Client: The target is PqqA binding protein: MTQNFNLEQKIALRVGHRIQWEEAQQAHVLLFPEGMIKLNESAAEILKRCDGSKTGAQIIEELSADYPDVDLTQDVLLFLADAQEKSWIDVVRAT

The starting minibinder is: SKKEELRRALEELLEELRRRGVDEEDVEEVRRRLERAIERGPPTPFSFAFAADFKYADIIEELLEEFRRRFEEIMSQ

A model of the two together, with the target as the first chain:
């Protein structure tokens, strides 16, 4: 089941989740009450930007500054959709 | 065709992930991302973004790097 991610909604890590650098592993981890998982560098770069202040479009724009001749949109959207399905992130409701 | 060669290489990767004991949920996630990369053109650095249990994160990373090299080899033919 595929979920289309809305580029105009701001994105935050779900409550209780945070990213932490793990010195022993030389990698970022996603930390949550039931445990933690290892992130590769690309995953960490996406999730570090899920801080409630940026939409999916803004996250893609920021990452694209480092890769000016590459269209990152589809890959980042796919990662975000999977992260949302796993309950790692939520969209922030506009009030 | 190159896309058919890439799809065969992807199936080899997925079978090796299964043989190494990677959970089917993570195998399916890898499949979805790399099928998109094959269909839509060259992979980006974010085509290989993943998060996994420490138990097999290094295995996944190793095999994705091998696939990246195979991808480049096939595309240069």

Consultant: Every structure and outcome here comes from computer prediction rather than measurement.

Client: What do R32->K and T44->S do in the binder?

Consultant: Computed binding goes down, so the start remains the parent. K32 loses arginine's salt bridge to target D82. In the loop, S44 keeps the hydrogen bond to target D75 but stops touching V70. The lost bridge is a plausible cause.

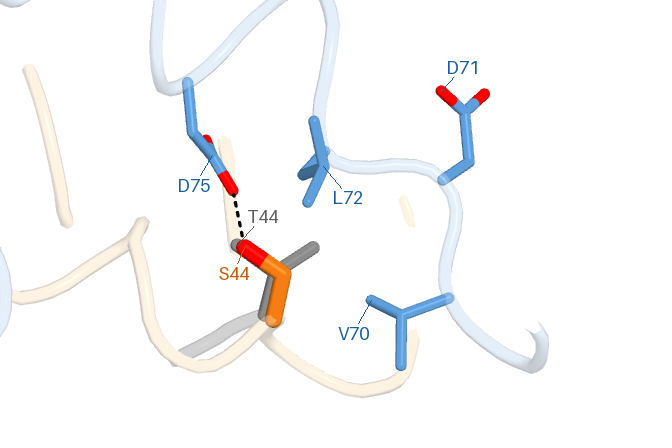
T44->S near target V70, L72 and D75, with the old side chain gray, the new one orange and target residues blue. Throughout, dashed lines are the polar contacts of just the one model drawn; the text follows the consensus of the predictions, so the two can differ.

Client: What about P45->N and F46->R in that loop?

Consultant: The design underperforms in silico. Binder F46 nestles among target I46, L63, Y67, L72 and V76. Arginine leaves most of this hydrophobic pocket to pair with target E41 and E45, while N45 loses proline's contact with Y67. Salt bridges seem a poor exchange for that packing.

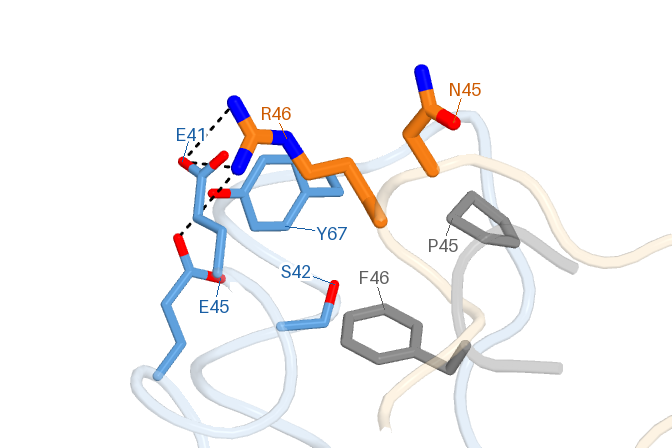
F46->R and P45->N near target E41, E45 and Y67, with the old binder overlaid on the new pose.

Client: And F46->Y with F54->E?

Consultant: Predicted affinity is higher, making this the parent. Tyrosine keeps the pocket filled, and binder A51 gains contact with target F79. Loop residue E54 only grazes target Q25, M36 and K38, where phenylalanine rested, so the contacts don't readily explain the gain.

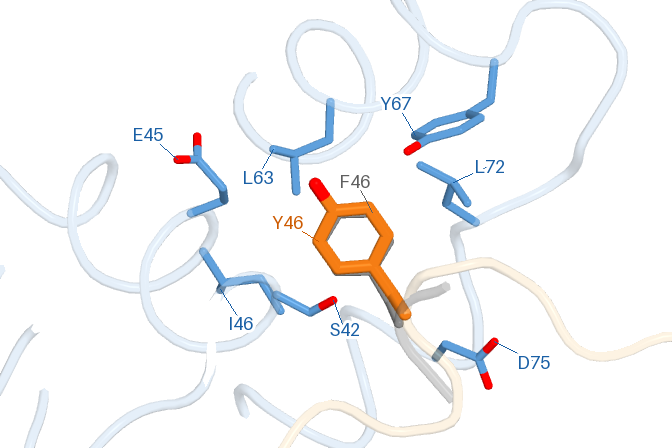
F46->Y among target I46, L63, Y67 and L72.

Client: How do P42->G and T44->S fare?

Consultant: The modelled interaction gets stronger, and both mutations carry forward. Binder position 42 has no steady contact either way. S44 sheds threonine's packing but still bonds to target D75, while binder R33, R36 and P45 gain contacts with target L78, Q74 and L72, respectively. Glycine may let the loop settle differently.

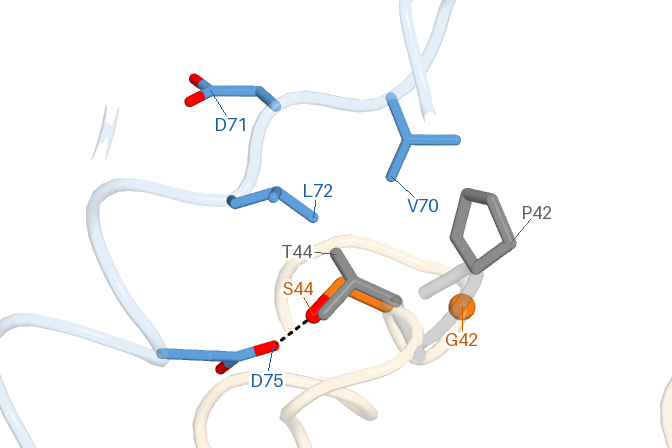
T44->S and P42->G, with target V70, L72 and D75.

Client: What happens with D26->V and Y46->F?

Consultant: Predicted affinity is lower. In the binder's second helix, V26 loses the salt bridge to target K86. F46 still fills the pocket but lacks the hydrogen bond that tyrosine makes to target E45 in this parent. Either loss could matter.

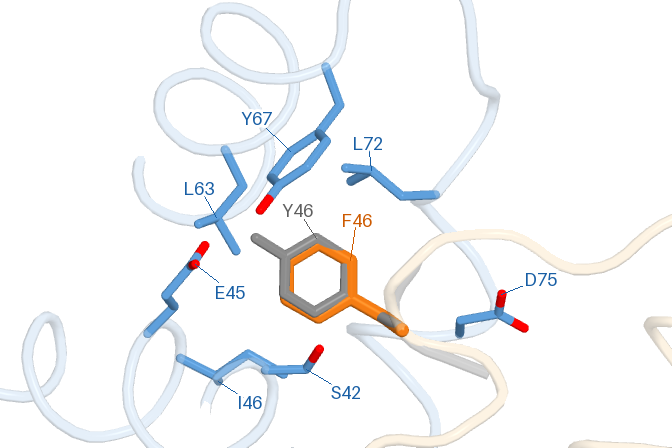
Y46->F beside target E45, I46 and Y67.

Client: And R33->H with I38->V, both in the second helix?

Consultant: This pair underperforms the parent in silico. H33 still lies against target L78 and F79, but the salt bridge to D82 becomes a hydrogen bond. Binder position 38 has no steady contact before or after, so the missing charge is a reasonable suspect.

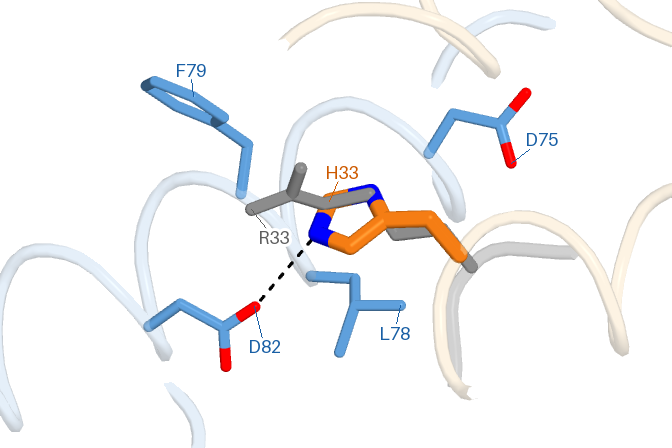
R33->H near target L78, F79 and D82.

Client: What comes of E25->Q and S44->R?

Consultant: The modelled interaction gets weaker. Q25 touches target K86 just as glutamate does. R44 reaches target V70 and the backbone of D71 but gives up the hydrogen bond to D75, which a short hydroxyl side chain seems better placed to make.

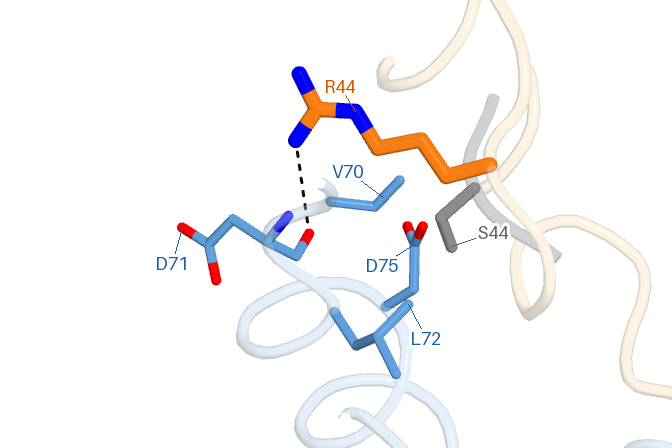
S44->R near target V70, D71 and D75.

Client: How about Y46->F with L64->V?

Consultant: Computed binding drops sharply. The bond to target E45 goes again, as does binder P45's contact with target L72. Position 64, in the binder's third helix, has no steady target contact either way. Valine might disturb the fold, but the contacts don't explain so large a drop.

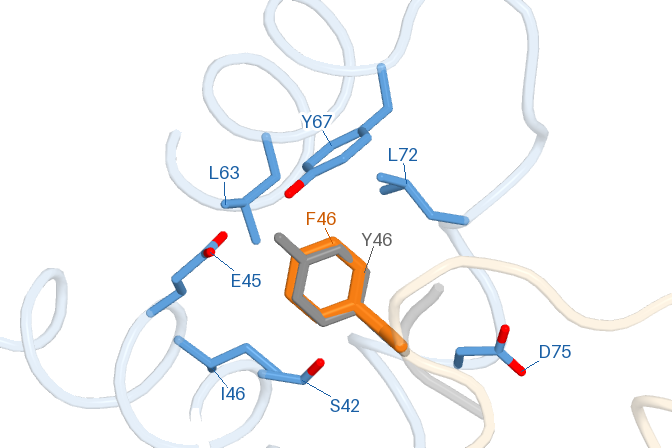
Y46->F with target E45, L63 and L72.

Client: And Y46->F with R33->S?

Consultant: Predicted affinity is far lower. Besides the lost bond to target E45, little S33 only brushes L78, abandoning arginine's contact with F79 and salt bridge to D82. Arginine probably suits this spot because it offers both a long nonpolar stem and a charged tip.

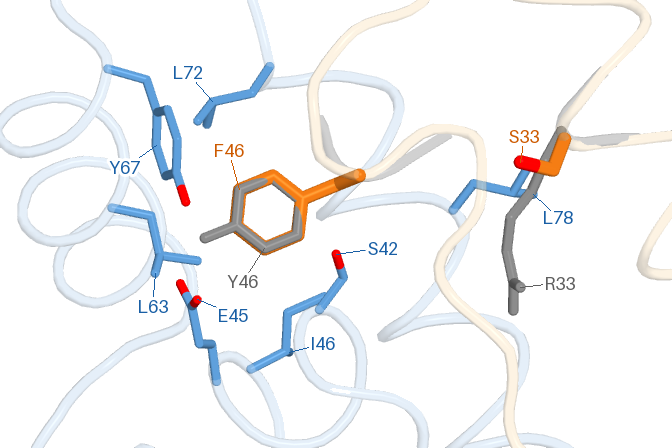
Y46->F and R33->S, with target E45, Y67 and L78.

Client: What do P45->V and Y46->E give?

Consultant: The design underperforms by a wide margin in silico. The binder can't be placed reliably, so its new contacts are unknown. In the parent, both residues touch target Y67 and L72. Burying a charge there would probably be costly, and losing proline may loosen the loop.

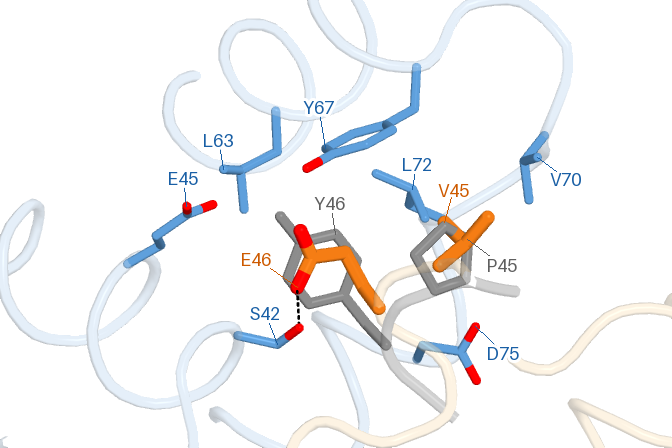
Y46->E and P45->V, with target L63, Y67 and L72.

Client: What about P45->I and A51->I?

Consultant: Computed binding falls steeply, again without a trustworthy pose. The parent's A51, on a short strand, sits against target F79 and W88, where a branched side chain may not fit. Proline's replacement could also be responsible.

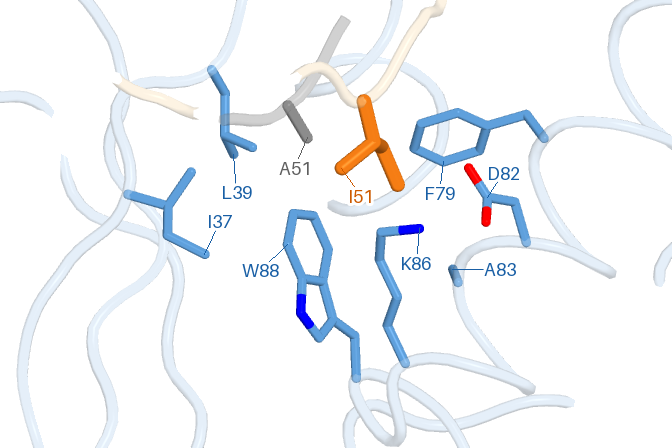
A51->I with target F79 and W88.

Client: And E25->H with R32->M?

Consultant: The modelled interaction weakens. H25 keeps contact with target K86 and adds a hydrogen bond to D82. However, M32 merely skims target L78, and binder positions 32 and 33 both lose their salt bridges to D82. That aspartate seems to prefer arginine partners.

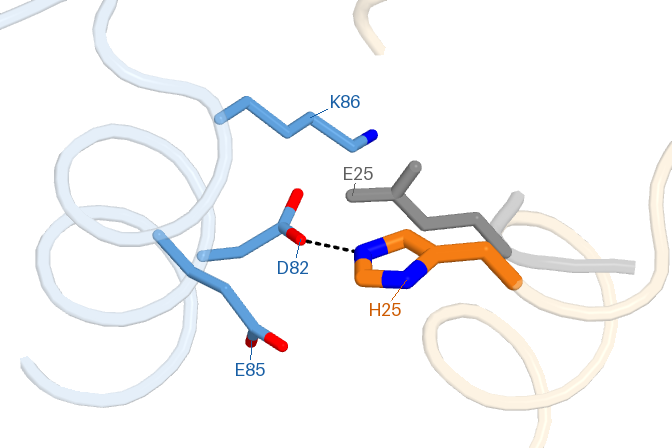
E25->H near target D82 and K86.

Client: How do D53->W and D58->A compare with the parent?

Consultant: Predicted affinity is much lower. On the strand, W53 rests on target I37, which aspartate hardly reaches. In the third helix, A58 loses the salt bridge to target K38, and binder F50 also stops packing against target N40. The added hydrophobic contact apparently can't compensate.

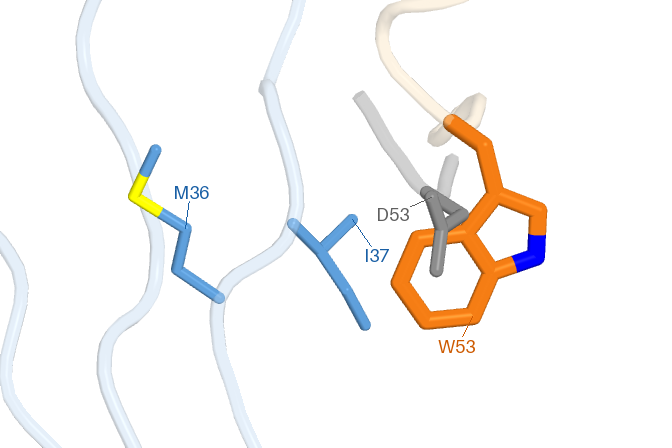
D53->W beside target M36 and I37.

Client: What of P45->A and E61->S?

Consultant: Computed binding goes down. A45 keeps the backbone hydrogen bond to target S42 and contact with Y67, but no longer reaches L72. S61, in the third helix, loses only a faint contact with target K38. Proline's ring may supply useful packing and stiffness.

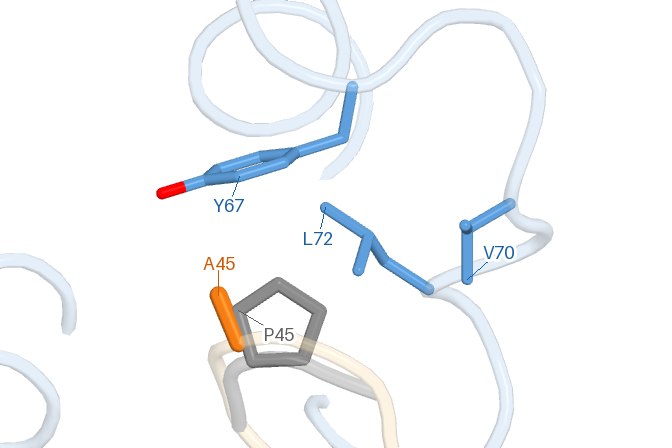
P45->A near target Y67, V70 and L72.

Client: And R33->L with S47->D?

Consultant: The modelled interaction gets far weaker, and no dependable pose emerges. Leucine can't form R33's salt bridge to target D82. The parent's loop residue S47 hydrogen-bonds to target D75, so an aspartate there would probably be repelled.

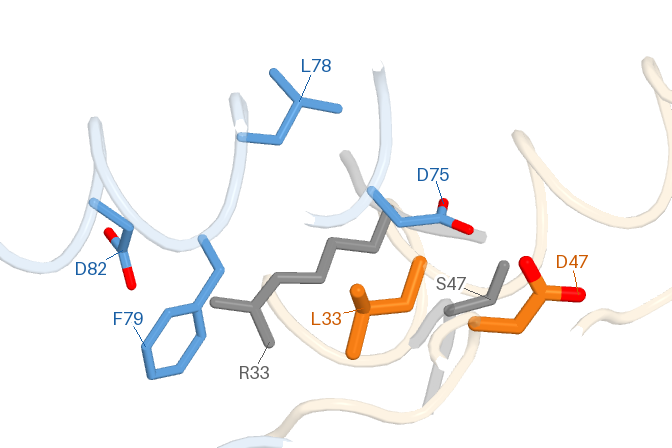
R33->L and S47->D, with target D75, F79 and D82.

Client: What happens with S44->K and A49->L?

Consultant: In silico, the design underperforms heavily. K44 trades the bond to target D75 for contact with V70. In the same loop, L49 adds target I46 to alanine's contacts with S42, A43 and F79, but binder P45 loses its backbone bond to target S42. The extra bulk may displace the loop.

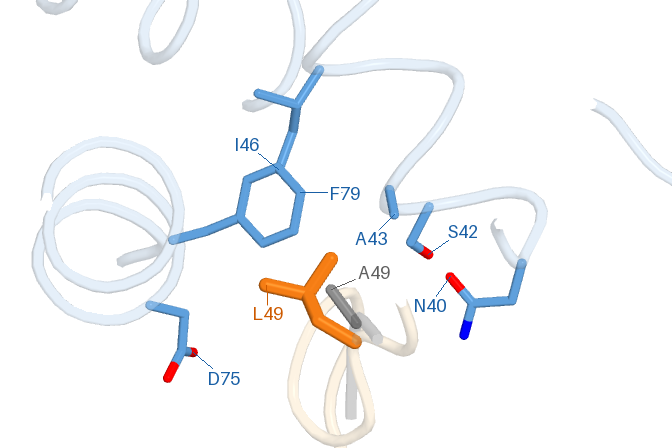
A49->L among target S42, A43, I46 and F79.

Client: How about R36->W and Y46->L?

Consultant: Computed binding goes up, and both mutations are kept. In the second helix, W36 lies against target Q74 and L78 as arginine does, perhaps covering them better with its broad ring. L46 touches target S42, I46, L72 and D75, giving up L63, Y67, V76 and the bond to E45. That bond is evidently dispensable here, though neither mutation can be credited alone.

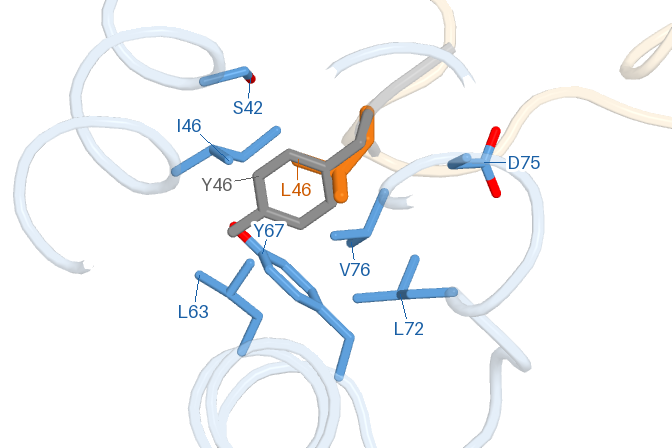
Y46->L among target S42, I46, L72 and D75.

Client: Which design is best overall?

Consultant: That last one, which far outperforms the start in silico and has a confidently predicted interface. It carries R36->W, P42->G, T44->S, F46->L and F54->E: SKKEELRRALEELLEELRRRGVDEEDVEEVRRRLEWAIERGGPSPLSFAFAADEKYADIIEELLEEFRRRFEEIMSQ

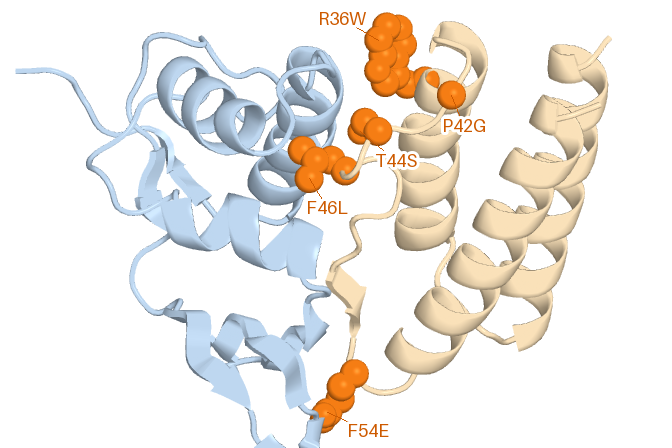
The final complex, with the target pale blue, the binder pale orange and side chains that differ from the start as orange spheres.

Client: What does this target want from a binder?

Consultant: The mutations come in pairs, so preferences at single positions are inferences. In the binder's loop, the predictions favor a small hydroxyl side chain at 44 for target D75, proline at 45 against target Y67, and a sizeable uncharged residue at 46 for the hydrophobic pocket. They favor alanine at 49 and 51, next to where binder F50 and A52 pair their backbones with target N40 and K38.

On the helices, they favor complementary charges: binder R32 and R33 for target D82, binder D26 for target K86, and binder D58 for target K38. Tryptophan at 36 appears to suit the patch at target Q74 and L78.

Predicted affinity is lower in designs that break those salt bridges, replace P45, put a charge at binder position 44, 46 or 47, or add bulk at 49 or 51, so those are the changes to avoid.